Reading the interface between a minibinder and HigB-2

HigB-2 is the toxin of a bacterial toxin-antitoxin system. The site considered here combines an exposed strand near its N terminus, a largely hydrophobic patch where strands meet the C-terminal helix, and charged residues on the surrounding helices.

Target sequence: MQINREFVMMPEFDRQWKHLGLGDEELRQLQEELLENPKAGAVLRGTGGLRKYRIAFPGRGKSGGGRVAYVDFTVHETIYLITAYPKSEKDNLTGKERNEIAKVIAVLEKGLQKQEIRE

Starting minibinder, 67 residues: EEEEEEKEEVYREVKYYKKVFEEEEEKKEGSGPFSLFFFYFRLSKVMSDEAFVALISYLSRRTTVSQ

Modelled complex:
């Protein structure tokens, strides 16, 4: 059975990917890894499905690790790449922030459902 | 008739908030890694769901990857 995903690279993800010195080759590798295992990133509690995935940055030494935040909508075969950041960046989320993320994710999923019915 | 008017309203919403997003993007700076995502939350409260999703789609790049 063939596995497909549409990857939606949100603007902050693209900006941060560039700031991290990463390009199309690294992006293709990330996309292939997540296509193989869309649930590889751990779900952040209370966010309605936001996942954090660790990546390594070749040429930045061993301390140059980073993270990608993404959501996998399995039923819709779609992954949203939301942002990226270096390991040194704090990514603590308050309960309020987690709830806000969950609300955005729910709206995105609702939008995917509507687009599929359009035909 | 109703369907066509709704599409035009969505289109106008998207155009307006695209400009709002671009202005917020220009101000972005030492915020945390989710700062623009919380801006999306604020937009989702003032936009229709359809317009919000269309805006995110318009602003985002997409590719299909398969095995």
């Amino acid at each position: 059975m063939q596995i497909n995903r549409e990857f939606v690279m949100m603007p902050e993800f693209d900006r941060q990917w560039k700031h991290l010195g990463l390009g199309d080759e690294e992006l293709r590798q990330l996309q292939e890894e997540l296509l193989e295992n869309p649930k590889a990133g751990a779900v952040l509690r209370g966010t309605g499905g936001l996942r954090k995935y660790r990546i390594a940055f070749p040429g930045r030494g061993k301390s140059g690790g980073g993270r990608v935040a993404y959501v996998d909508f399995t039923v819709h075969e779609t992954i949203y790449l939301i942002t990226a950041y270096p390991k040194s960046e704090k990514d603590n989320l308050t309960g309020k922030e987690r709830n806000e993320i969950a609300k955005v994710i729910a709206v995105l999923e609702k939008g995917l459902q509507k687009q599929e019915i359009r035909e | 008739e109703e369907e066509e008017e709704e599409k035009e309203e969505v289109y106008r919403e998207v155009k307006y908030y695209k400009k709002v997003f671009e202005e917020e993007e220009e101000k972005k700076e030492g915020s945390g890694p989710f700062s623009l995502f919380f801006f999306y939350f604020r937009l989702s409260k003032v936009m229709s769901d359809e317009a919000f999703v269309a805006l995110i789609s318009y602003l985002s790049r997409r590719t299909t990857v398969s095995q």

All structures and binding effects below are computed estimates, which only experiments could confirm. Each candidate makes one or more swaps in the binder and is compared with the running best, initially the starting design. Swaps carry forward only when predicted binding improves.

Binder P33, in a loop, makes a backbone hydrogen bond to target T83 and touches target Y85, E89 and D91. Is P33L bad news for binding?

Prediction: No, it is neutral news. Leucine keeps target Y85 and D91 but loses the hydrogen bond. New contacts elsewhere, including those of binder F34 with target E12 and I82, may compensate.

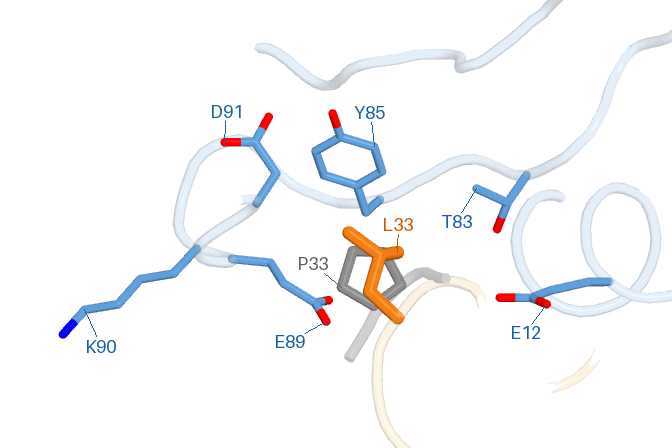
P33L with target E12, T83, Y85 and D91, showing the old side chain in gray, the new in orange and target residues in blue. In every panel, a dashed line is a polar contact in that particular model; a bond that most other predictions lack is treated as absent in the text.

Binder loop residue F34 nestles among target L50, A69, T83 and L93. On the binder's strand, V65 and Q67 pair with the backbone of target R5 and I3, and both touch target L35. Does F34N/V65I/Q67L leave binding increased, decreased or unchanged?

Prediction: Decreased. The strand keeps its contacts and adds target E36, but binder N34 only grazes target L93. A small polar group in a hydrophobic pocket is the likely problem, though the swaps are not tested separately.

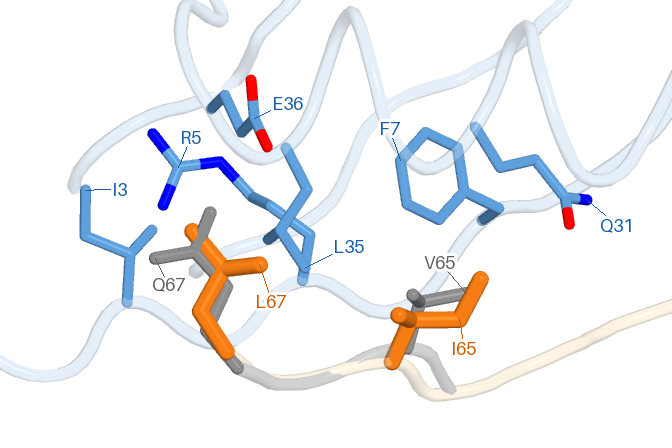
V65I and Q67L beside target I3, R5, F7, Q31, L35 and E36.

Binder V53, in the third helix, rests against target G111. Is V53I something I'd regret ordering?

Prediction: Not really; binding is about the same. Isoleucine also reaches target V107 and L108, but binder D49 loses touch with target V107, so the changes may cancel.

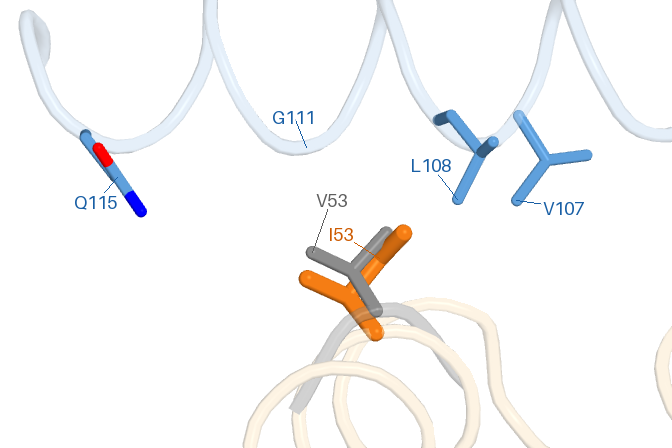
V53I with target V107, L108 and G111.

Next door, binder F52 lies against target V104 and V107. Does F52L gain or lose affinity?

Prediction: It gains affinity and becomes the running best. Leucine only brushes target V107, while binder F37 picks up target M10 in place of binder I56, and binder F38 reaches target E100. The smaller side chain may let the second helix settle more comfortably, since its own contacts do not explain the gain.

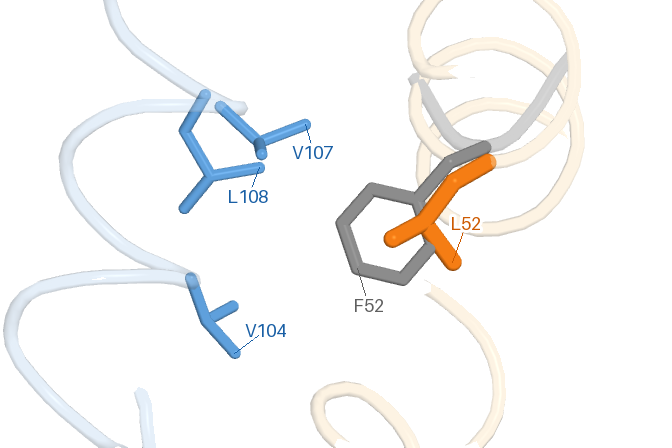
F52L with target V104, V107 and L108.

Binder S60, in the loop before the strand, skims target V8 through P11. Is S60N bad news for binding?

Prediction: Yes, binding suffers. Asparagine sits more firmly against target V8 and M10, while binder D49 loses target V107. The larger polar group may crowd this turn and shift the binder.

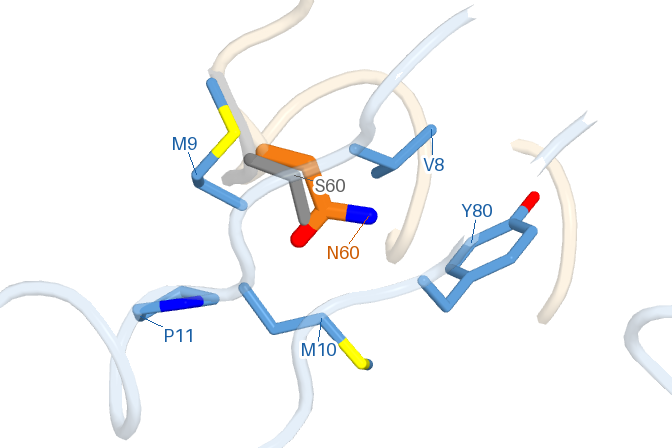
S60N beside target V8, M9, M10 and P11.

Binder strand residue T63 pairs with the backbone of target F7, touches target M9 and hydrogen-bonds to target Q31. Is binding increased, decreased or unchanged by T63N?

Prediction: Essentially unchanged. Asparagine gives up target M9 but preserves the hydrogen bonding, which probably matters more here.

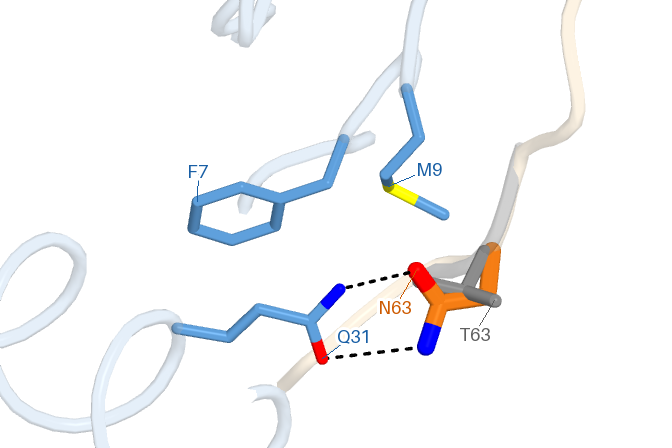
T63N with target F7, M9 and Q31.

Binder E50, in the third helix, has no lasting contact with the target. Would I regret ordering E50D?

Prediction: Not really; binding holds level. Aspartate forms a salt bridge with target K114, but such pairs at an interface's edge may earn little because water competes for both charges.

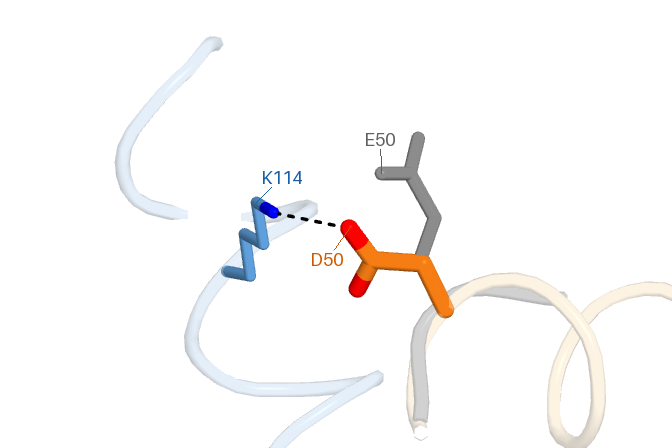
E50D with target K114.

Binder F21, in the first helix, touches target P11, and binder F34 fills the pocket around target L50. Binder D49, in the third helix, touches target V107 and forms a salt bridge with target K110. Does F21Y/F34H/D49E gain or lose affinity?

Prediction: It loses affinity. Binder Y21 and E49 keep the same partners. Binder H34 touches target L93 and I101 but leaves L50, A69 and T83, and the loop's hydrogen bond to target T83 disappears. Histidine's polarity is the leading suspect, though the other swaps could contribute.

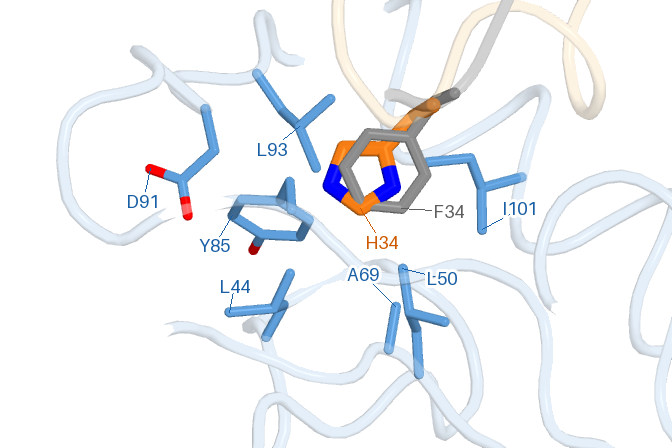
F34H with target L50, A69, L93 and I101.

Following the pocket residue F34, the binder's second helix sets L36 against target E12 and F41 against target E100 and K103. Is F34I/L36M/F41W bad news for binding?

Prediction: Yes, binding weakens. Binder M36 and W41 retain those contacts, with tryptophan adding target V104, but binder I34 holds only target L93. If that swap is responsible, being hydrophobic is not enough: branched isoleucine may lack the reach.

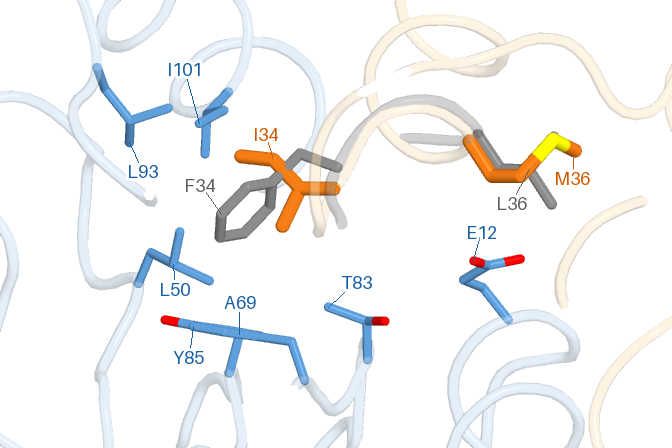
F34I and L36M with target E12, L50, A69 and L93.

Binder V53 now touches target V107 and G111. Does V53H leave binding increased, decreased or unchanged?

Prediction: About unchanged. Histidine trades target V107 for L108 and hydrogen-bonds to target Y80. There seems to be room for a polar ring, without much reward.

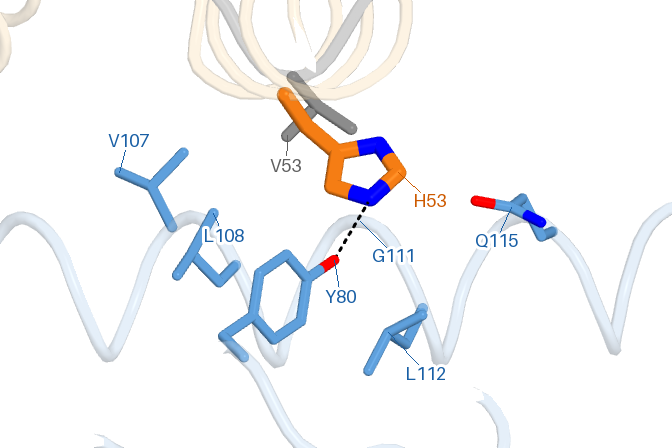
V53H with target Y80, V107, L108 and G111.

Binder loop residue E29 has no regular target partner, binder F34 occupies its pocket, and binder strand residue T64 grazes target R5 and E6. Is E29Q/F34M/T64V something I'd regret ordering?

Prediction: Not really; binding is much the same. Binder Q29 stays free and V64 leans on target E6. Binder M34 reaches target L50, I82 and I101, although the loop loses its hydrogen bond to target T83. Unlike asparagine, histidine and isoleucine, methionine keeps target L50, suggesting that a long nonpolar chain can stand in for the ring.

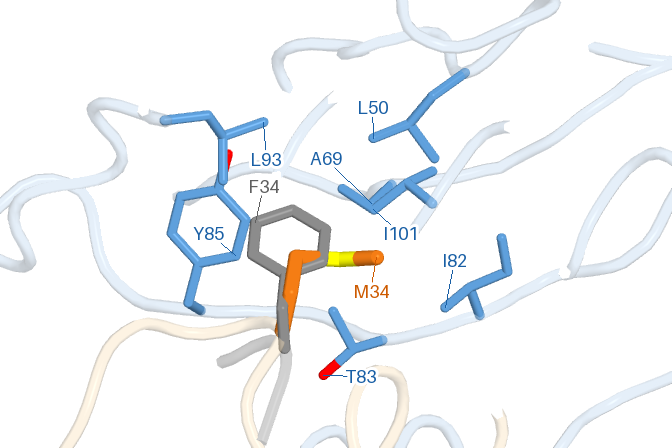
F34M with target L50, I82, L93 and I101.

In the second helix, binder F37 contacts target M10, I82, I101, V104 and I105, while binder F38 contacts target E97, E100 and I101. Binder L59, in the third helix, rests on target P11. Does F37H/F38Y/L59R gain or lose affinity?

Prediction: It loses affinity. Binder H37 hydrogen-bonds to the backbone of target I101 but drops target M10 and I105. Binder Y38 loses target E100, and binder R59 scarcely meets target P11. Every swap adds polarity, so poorer hydrophobic burial is plausible, but no single one can be blamed.

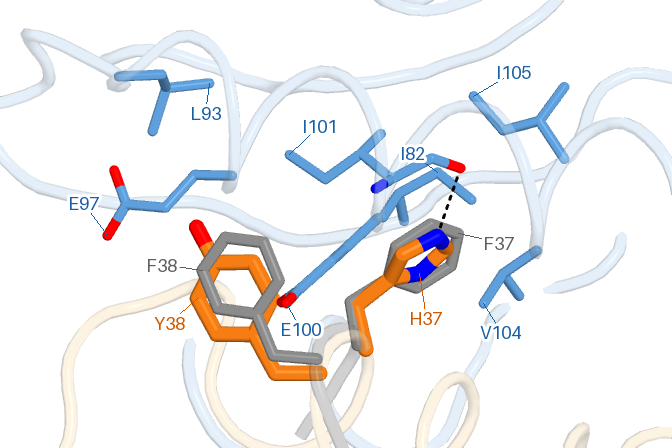
F37H and F38Y with target I82, E97, I101, V104 and I105.

Binder V53 still sits against target V107 and G111. Is V53A bad news for binding?

Prediction: No, it makes little difference. Alanine hardly reaches either residue, while binder D49 gains a salt bridge with target K103. With isoleucine and histidine also neutral, this position appears permissive.

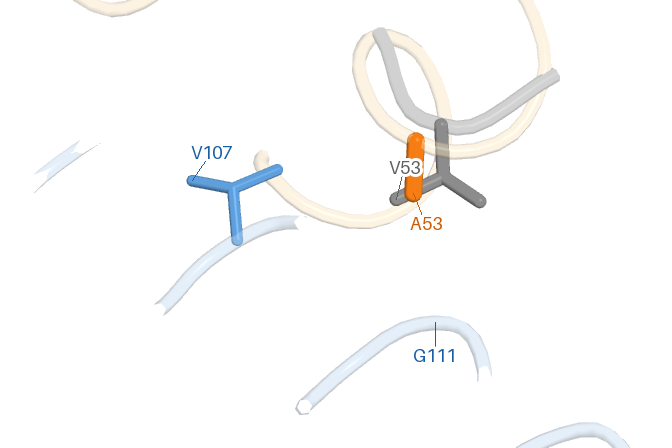
V53A with target V107 and G111.

Binder K28, at the end of the first helix, makes no persistent target contact. Is binding increased, decreased or unchanged by K28S?

Prediction: Increased, so K28S joins F52L in the running best. Serine hydrogen-bonds to target R15, which also gains a backbone hydrogen bond with binder E25 and a salt bridge with binder E29. Replacing a long positive side chain with a small hydroxyl probably lets the arginine approach.

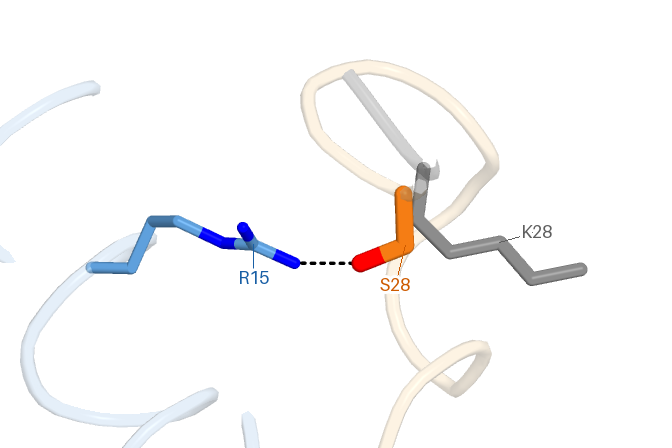
K28S with target R15.

In this running best, binder E50 forms salt bridges with target K114 and R118. Would I regret ordering E50D now?

Prediction: Not really; binding is about unchanged. The shorter aspartate keeps only target K114, again suggesting that these peripheral charge pairs contribute little.

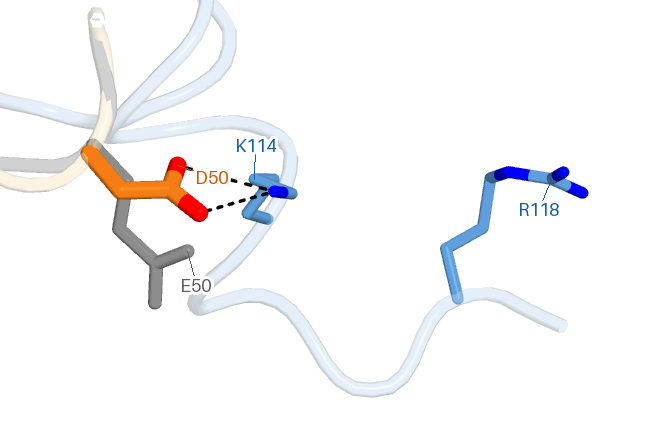
E50D with target K114 and R118.

Binder F41 lies along target E100 and K103. Does F41Y gain or lose affinity?

Prediction: Neither; affinity is conserved. The ring keeps the same partners, and its added hydroxyl is probably easy to accommodate among charged neighbors.

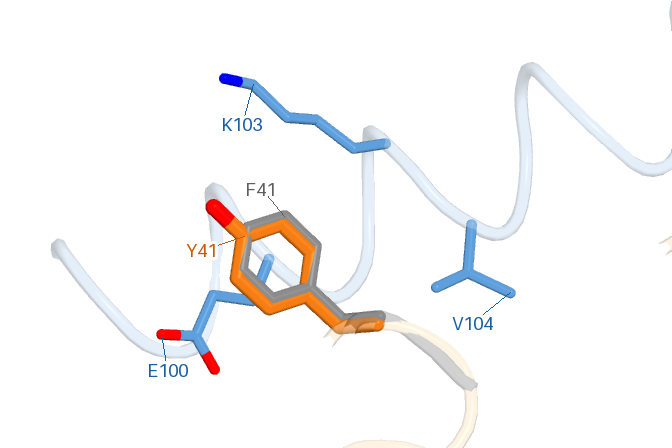
F41Y with target E100, K103 and V104.

Binder strand residue R61 pairs with the backbone of target M9 and forms a salt bridge with target D14. Is R61E bad news for binding?

Prediction: No, it is neutral news. Glutamate puts a like charge near target D14, yet keeps both backbone pairing and packing with target M9. The strand's grip here seems to depend little on charge.

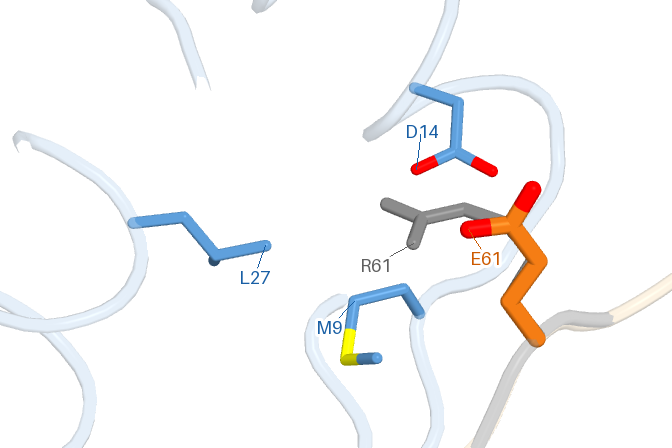
R61E with target M9, D14 and L27.

In the first helix, binder E23 has no stable target contact and binder E25 makes a backbone hydrogen bond to target R15. Binder F37 sits among target M10, I82, I101, V104 and I105. Does E23R/E25F/F37M leave binding increased, decreased or unchanged?

Prediction: Increased, and all three swaps are kept. Binder R23 stays clear of the target, while binder F25 retains the hydrogen bond and lays its ring against target P11 and R15. Binder M37 holds target I82, I101 and V104. Binder E29 trades its salt bridge for packing with target R15 and H19, and hydrogen bonds to target E12 are lost. The new aromatic packing may outweigh these losses, but the credit cannot be divided among the swaps.

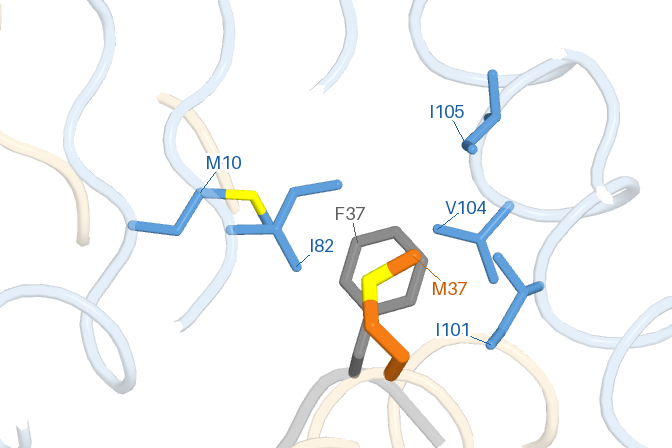
F37M with target M10, I82, I101, V104 and I105.

The overall best carries E23R/E25F/K28S/F37M/F52L. It is predicted to bind far better than the starting design, and its interface is modelled with confidence.

Final sequence: EEEEEEKEEVYREVKYYKKVFEREFEKSEGSGPFSLMFFYFRLSKVMSDEALVALISYLSRRTTVSQ

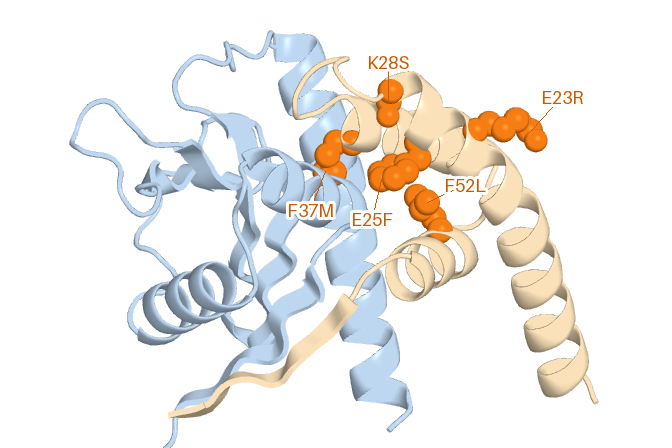
The final complex, with the target pale blue, the binder pale orange and side chains that differ from the start as orange spheres.

What does HigB-2 want from a binder? The predictions favor a hydrophobic center, with phenylalanine, or perhaps methionine, at binder position 34 reaching target L50, and either residue at 37 against target I82, I101 and V104. Aromatic rings at binder 38 and 41 line the target's C-terminal helix. Binder positions 61, 63, 65 and 67 pair with the target's strand through the backbone, and the side-chain swaps at 61 and 63 are tolerated.

Around that center, the predictions favor leucine over phenylalanine at binder 52 and serine over lysine at 28, beside target R15. The best design also surrounds target P11 with nonpolar side chains at binder 21, 25 and 59. Varying binder 50 or 53 brings little. The predictions argue against asparagine at binder 60 and, less certainly because the swaps come in groups, against polar or short branched residues at 34 and added polarity across 37, 38 and 59.